Interviewer: The target is a glycosyltransferase from Planctomycetota: MNTEMSTHGHNCVLLFARSPTRGQVKTRLAAEIGEESAAGLYKCFVEDSVSLIESLDAERKVCYHPAEAKSEFSGWLGEQHRYAPQQGDNLGERLKNAFSDAFGKGFAKVAAIGSDSPDLPVEFLQQAFGELASHDTVIGPSSDGGYYLIGFSRSSFLPDAFDNIAWGSDAVFEQTVCMLRQHGLTVRLLPLWHDIDTAADLKSLLLRTKNTPFEKSKTYLCLKSDGLWSALNV

The starting nanobody is: QVQLQESGGGLVQAGGSLRLSCKASGITVEDSIMTWYRQAPGKERELVALINRSGFPVTVDSVKGRFTISRDNVQNTVYLEMNNLKPEDTAVYYCNAHAKDTNIEYWGQGTQVTVSS

The two are predicted to dock like this:
Amino acid sequence: MNTEMSTHGHNCVLLFARSPTRGQVKTRLAAEIGEESAAGLYKCFVEDSVSLIESLDAERKVCYHPAEAKSEFSGWLGEQHRYAPQQGDNLGERLKNAFSDAFGKGFAKVAAIGSDSPDLPVEFLQQAFGELASHDTVIGPSSDGGYYLIGFSRSSFLPDAFDNIAWGSDAVFEQTVCMLRQHGLTVRLLPLWHDIDTAADLKSLLLRTKNTPFEKSKTYLCLKSDGLWSALNV
Amino acid sequence: QVQLQESGGGLVQAGGSLRLSCKASGITVEDSIMTWYRQAPGKERELVALINRSGFPVTVDSVKGRFTISRDNVQNTVYLEMNNLKPEDTAVYYCNAHAKDTNIEYWGQGTQVTVSS
């Protein structure tokens, strides 16, 4: 018979997000649709990602960057969430530190997600925690050659999985899987999913989410606002 | 027009082997992330194997050592070599492509693999 431990506070999801500062987020997209529009859209991505993890039966933490932005994030996303600064000089250190902190607080299974996939199905997060019941690690590969999700069980946490990774390249997924397997860890893969970085990615998002509940998302409504929709539809 | 056409499925006894093929047209497999998924009755679709643009192959641990993904850039085809098949490998297998320039996802129609005990 299942215990309460398999369905409650032993799971933690970490949402990695940046302050939506004009000119500092989504810069490739900003070159196509303008810095203000790109920052506003990124704001919507984060809001939809928070809604996603709020629906999950897991504890959740917003891992924000830069470290001084706590008041900005709590004023924006609400005082009811747990917040922690991303600490470290690069993404690998920030991930390493965030996982270490969560495991130090007693969580048995921890998964980190980014904020670039606003239409990420909640089922993928549910699957991630399900897989960690019997596998060491879980990874959700992204179409850009990285991952949208990485998860560990406490007993299998490997900080070295974040060392010597060419962050921002299309080799991130490959390098991470190689490191995990070199240390004898099992790796479970979630379905491949889409990051949104360009106007073409936004067009693809609109096509695949037509006539779905995503039409009620903040991202979809932001895209439908005056000017932005027209710019995408040429 | 992009098409992914799977073939090579069928009925096989436990311990047997099959080779699935996914012939692509309208896209280049070399420039795409190519993935095999499977879906057993009553279960969610799961990723089985992936080969990235650089040719790096990954299989999930449940089939590691038994399944191999590969591609032939001349024939524009991706393969899933399945050995030592087990009844739990019974599923519809789908080929999937993420094209380089558009980030558009394409699916094949699927091919049935049935492994009898």

Where do they meet?

Designer: On a patch of target helices, strands and loops. All structures and binding effects here are predicted, not measured. Numbering runs sequentially along each chain, without an antibody scheme, so residues above 117 are always the target's.

The nanobody's CDR2 lies against target Pro141 and the helix spanning Phe173 to Arg181, while CDR1 and CDR3 meet the loops around Ser143 and His194. Its framework covers Leu189 and Pro191 and forms salt bridges with Arg181 and Arg188.

Interviewer: How does the opening substitution, Phe56Trp in CDR2, fare?

Designer: It scores far below the start. Phe56 rests against target Glu174 and Cys178. The larger ring may fit poorly in these surroundings, but the variant has no reliable pose to inspect.

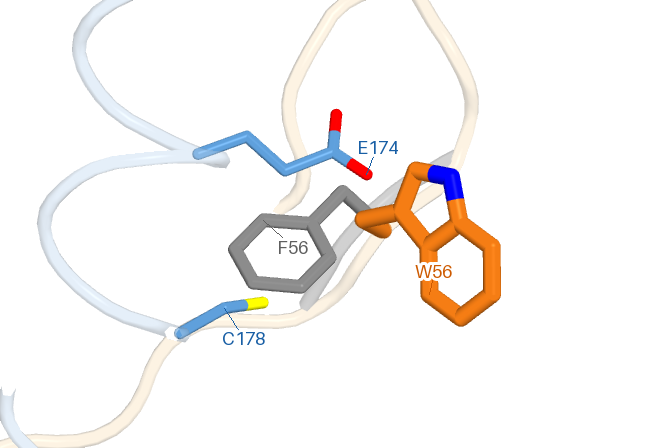
Phe56Trp overlaid on the earlier pose, with the old side chain gray, the new one orange, and target Glu174 and Cys178 blue. These views use one predicted model apiece and draw its polar contacts as dashes; only those that persist from model to model count as bonds in the text.

Interviewer: What about Arg53Tyr/His98Tyr/Asp101Arg/Asn103Ala?

Designer: The calculation strongly disfavors it. Binder Arg53 and Asn103 hydrogen-bond to target Ser143, and His98 to His194. Alanine cannot keep its predecessor's side-chain bond, though the new contacts are uncertain and no single substitution can be blamed.

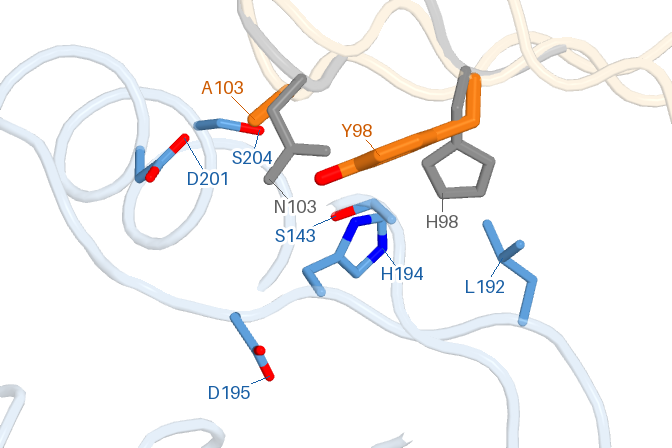
Asn103Ala and His98Tyr overlaid on the earlier pose, near target Ser143, His194 and Ser204.

Interviewer: Round three is Phe56Ile/Thr59Ile/Thr102Val/Glu105Tyr.

Designer: That is computed to be very unfavorable. It removes the aromatic ring beside target Cys178 and changes the side chain against His194. Either might matter, but no dependable placement emerges.

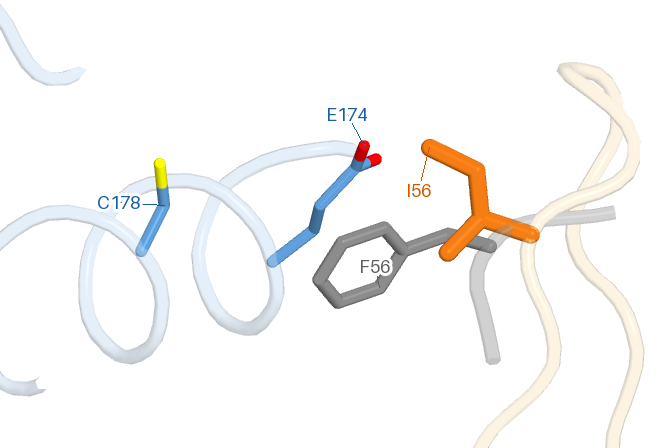
Phe56Ile beside target Glu174 and Cys178.

Interviewer: And Arg53Asn/Ile104Ser?

Designer: The pair scores far below the start. Binder Arg53 bonds to the backbone of Ser143, while Ile104 only grazes Ser204. Asparagine may be too short to keep that bond, although the new geometry is unresolved.

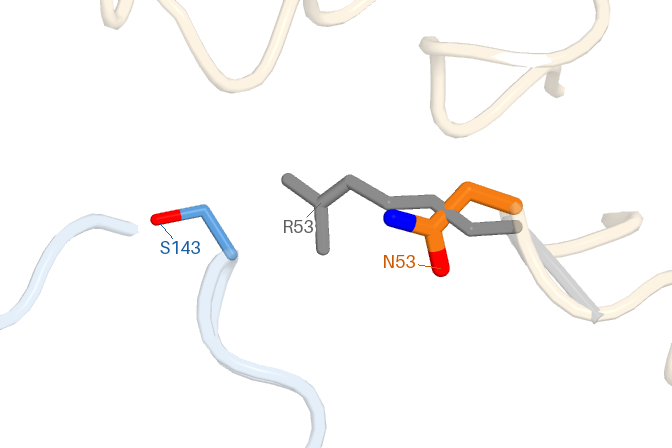
Arg53Asn beside target Ser143.

Interviewer: What does Leu50Thr/Phe56Tyr/His98Tyr/Asn103Gly do?

Designer: It is disfavored by the calculation, with no trustworthy pose. Threonine offers target Pro141 less hydrophobic surface than leucine, and glycine has no side chain to bond with Ser143. Both are plausible costs.

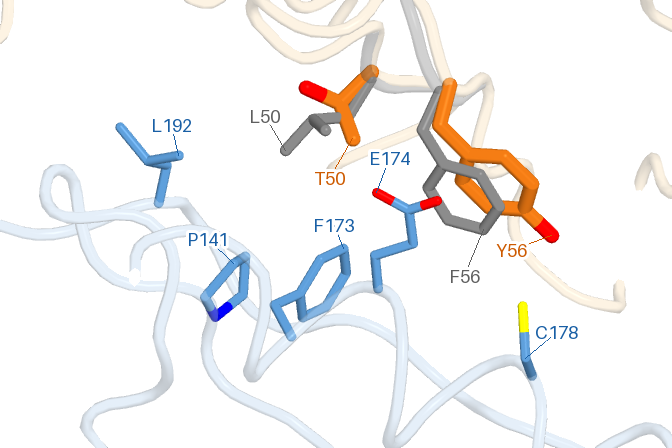
Phe56Tyr and Leu50Thr overlaid on the earlier pose, near target Pro141, Phe173 and Cys178.

Interviewer: Round six brings Ser54Tyr/Thr59Ser/Thr102Ile/Ile104Leu.

Designer: This set is computed to be strongly unfavorable. Binder Thr59 bonds to Arg181 through its backbone, and the others merely brush the target. With the variant's placement unclear, those contacts don't explain the drop.

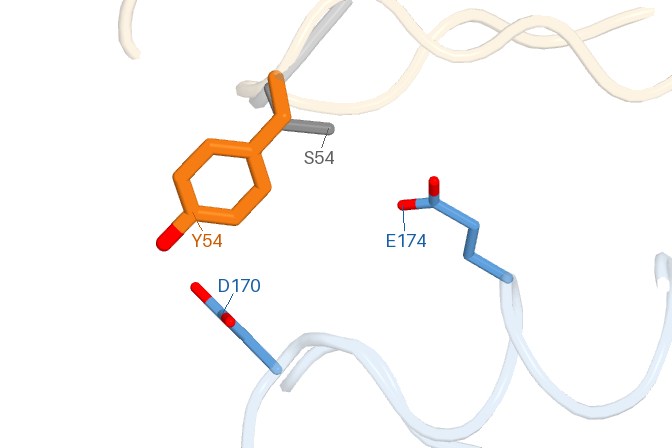
Ser54Tyr overlaid on the earlier pose, near target Asp170 and Glu174.

Interviewer: How about Ile33Tyr/Asn52Ser/Phe56Leu/Thr102Ala?

Designer: It scores far below the start. In CDR1, Ile33 nestles against target Ser143 and Leu192. Enlarging it while shrinking Phe56 could disturb two packing sites, but there is no firm structure to confirm that.

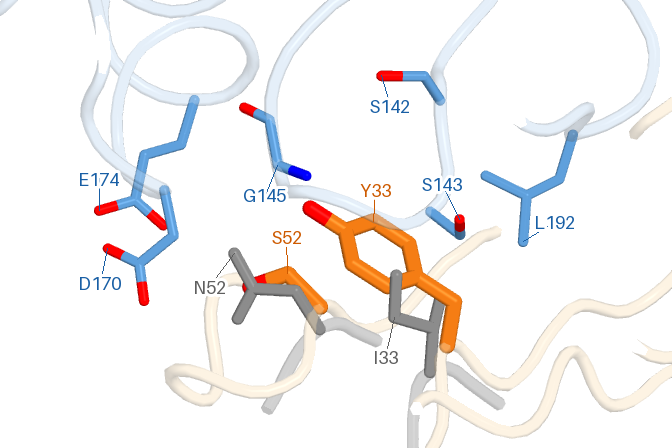
Ile33Tyr and Asn52Ser near target Ser143, Glu174 and Leu192.

Interviewer: And Leu50Asn/Ser54Lys, both in CDR2?

Designer: They are heavily disfavored by the calculation, and the pose is uncertain. A polar amide probably suits target Pro141 less well than leucine does. Any attraction between the lysine and target Glu174 seems not to compensate.

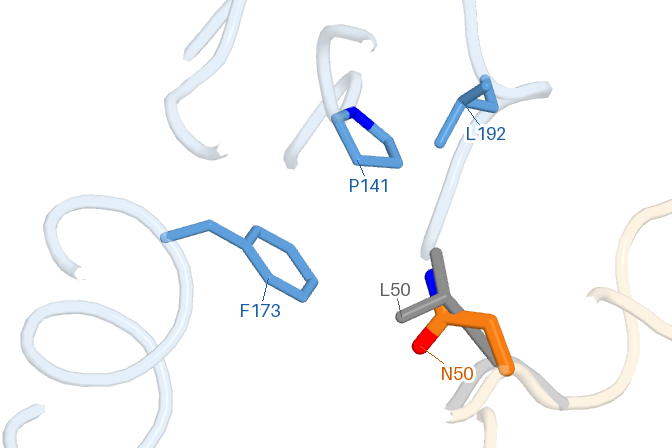
Leu50Asn overlaid on the earlier pose, near target Pro141, Phe173 and Leu192.

Interviewer: Round nine is Arg53Asp/Phe56Leu/Thr59Glu/Asn103Asp.

Designer: It scores far below the start, which remains the working design. Both hydrogen-bond partners of target Ser143 change, and acidic groups arrive near a surface already carrying Asp170, Glu174 and Asp201. Repulsion is a reasonable guess, absent a credible pose.

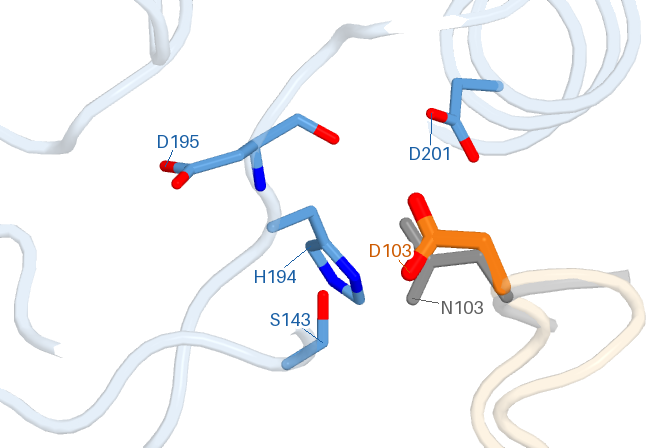
Asn103Asp overlaid on the earlier pose, near target Ser143, Asp195 and Asp201.

Interviewer: What happens with Glu105Met in CDR3?

Designer: The calculation strongly favors it, and it becomes the working design. Glutamate leans only on target His194, whereas methionine lies against Leu192, Trp193 and His194. A flexible, uncharged chain likely suits these aliphatic and aromatic neighbors. Nearby, binder Asn103 loses its hydrogen bond to Ser143 and gains one from its backbone to His194.

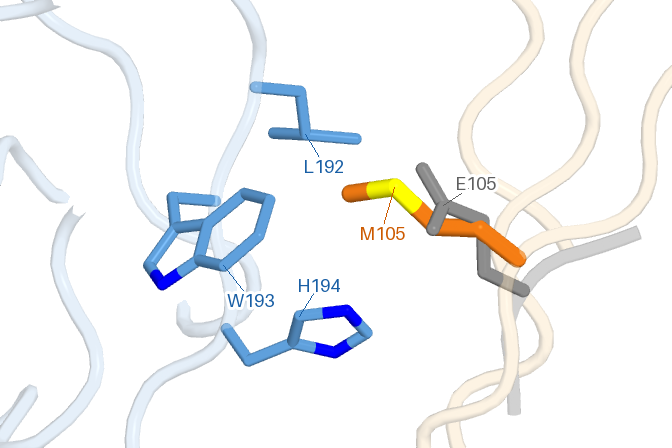
Glu105Met beside target Leu192, Trp193 and His194.

Interviewer: And Phe56Trp on this new background?

Designer: It scores far below the working design. Phenylalanine's packing against target Glu174 and Cys178 gives way to no settled arrangement, so Met105 is not enough to accommodate tryptophan.

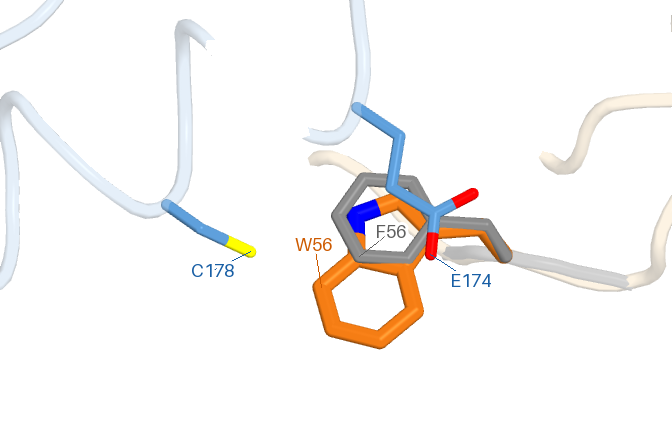
Phe56Trp overlaid on the earlier pose, near target Glu174 and Cys178.

Interviewer: Round twelve is Phe56Trp/Val58Thr/His98Tyr/Asn103Arg.

Designer: That is computed to be highly favorable, and all four carry forward. Trp56 keeps target Glu174 and Cys178 and also reaches Phe173 and Val177. Thr58 trades valine's packing on Phe173 and Leu189 for a hydrogen bond to Arg181.

In CDR3, Tyr98 touches Ser143 and His194, where histidine in the preceding design touches Ser143 and Leu192. Arg103 gives up asparagine's bonds to His194 and Asp195, rests on Ala200 and forms a salt bridge with Asp201, keeping the backbone bond to Ser204. Binder Arg53 loses its bond to Ser143.

Tryptophan alone is disfavored twice, so its fit appears to depend on its companions. Perhaps Thr58 frees room near Phe173, but no variant isolates that.

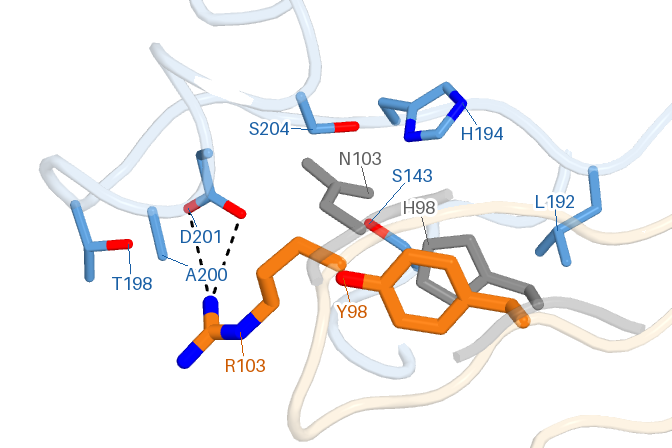
Asn103Arg and His98Tyr near target Ser143, His194, Ala200 and Asp201.

Interviewer: How does Ile33Leu/Leu50Phe/Tyr98Ile/Arg103Lys compare?

Designer: It scores far below the working design and cannot be placed reliably. Lysine keeps the positive charge that pairs with target Asp201, so the cost may lie in losing arginine's shape, or in altered packing around Pro141, Ser143 and His194.

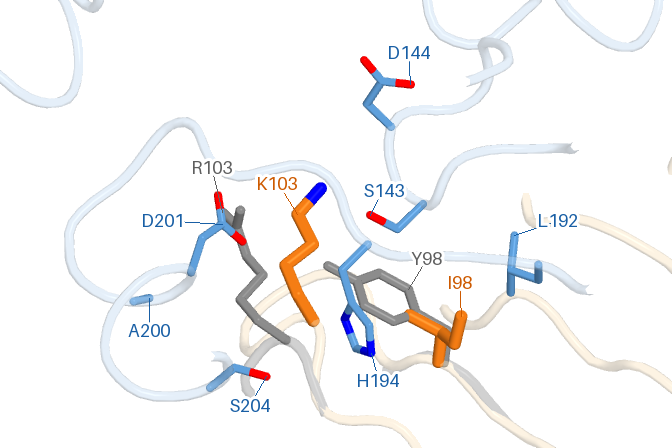
Arg103Lys and Tyr98Ile overlaid on the earlier pose, near target Ser143, His194 and Asp201.

Interviewer: And Arg103His/Met105Gln?

Designer: The calculation strongly disfavors the pair. Histidine, mostly neutral, is a poor salt-bridge partner for target Asp201, and glutamine is more polar than the methionine against Leu192 and Trp193. Both explanations are inferences, since the new contacts are unresolved.

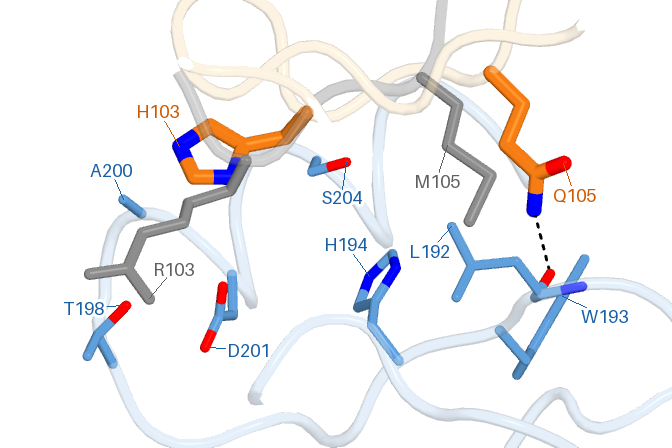
Arg103His and Met105Gln near target Leu192, Trp193 and Asp201.

Interviewer: What about Asn52Ala/Arg53Tyr in CDR2?

Designer: It scores above the working design and is kept. Arg53 only skims target Asp170, whereas tyrosine lies against it and restores the hydrogen bond to the backbone of Ser143. Ala52 gives up asparagine's faint contact with Glu174. Binder Ser54 now hydrogen-bonds to Glu174, and binder Lys100 forms a salt bridge with Asp170. The loops may settle better, though the credit belongs to the pair.

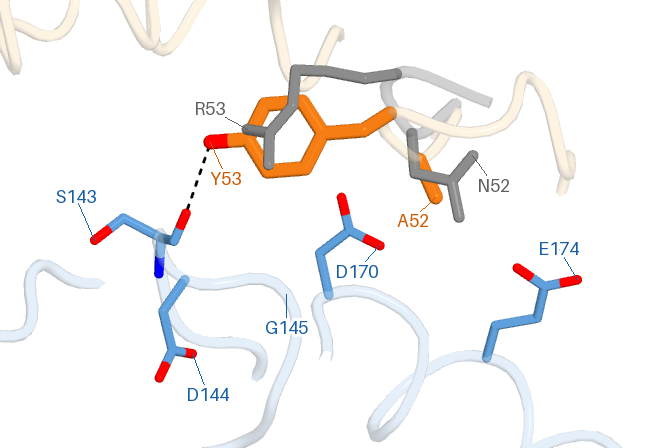
Arg53Tyr and Asn52Ala near target Ser143, Asp170 and Glu174.

Interviewer: Which design is best overall?

Designer: The one carrying Asn52Ala/Arg53Tyr/Phe56Trp/Val58Thr/His98Tyr/Asn103Arg/Glu105Met. It scores far above the start, with a confidently predicted interface: QVQLQESGGGLVQAGGSLRLSCKASGITVEDSIMTWYRQAPGKERELVALIAYSGWPTTVDSVKGRFTISRDNVQNTVYLEMNNLKPEDTAVYYCNAYAKDTRIMYWGQGTQVTVSS

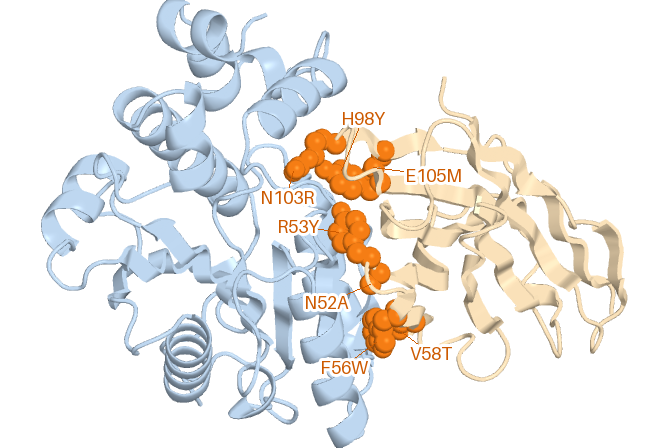
The whole final complex, with the target pale blue, the binder pale orange and side chains that differ from the start as orange spheres.

Interviewer: So what does this target want from a binder?

Designer: The predictions favor hydrophobic packing supported by well-placed polar partners. The clearest case is binder Met105 against target Leu192, Trp193 and His194. Favored as a group are a broad aromatic at 56 on the helix, a small hydroxyl at 58 for Arg181, tyrosine at 98 by Ser143 and His194, and arginine at 103 for Asp201. Tyrosine at 53, paired with alanine at 52, spans Ser143 and Asp170.

The favored designs all retain aliphatic Ile33 and Leu50. They also keep framework Tyr37, Leu47 and Val60 for packing, and Glu46 and Asp61 for salt bridges, though no round tests those framework positions.

The calculation disfavors Trp56 on its own, along with combinations that make position 50 polar, add several acids near this acidic surface, or replace Arg103 and Met105 together. Those warnings depend on context, since a substitution disfavored in one setting can belong to a favored set in another.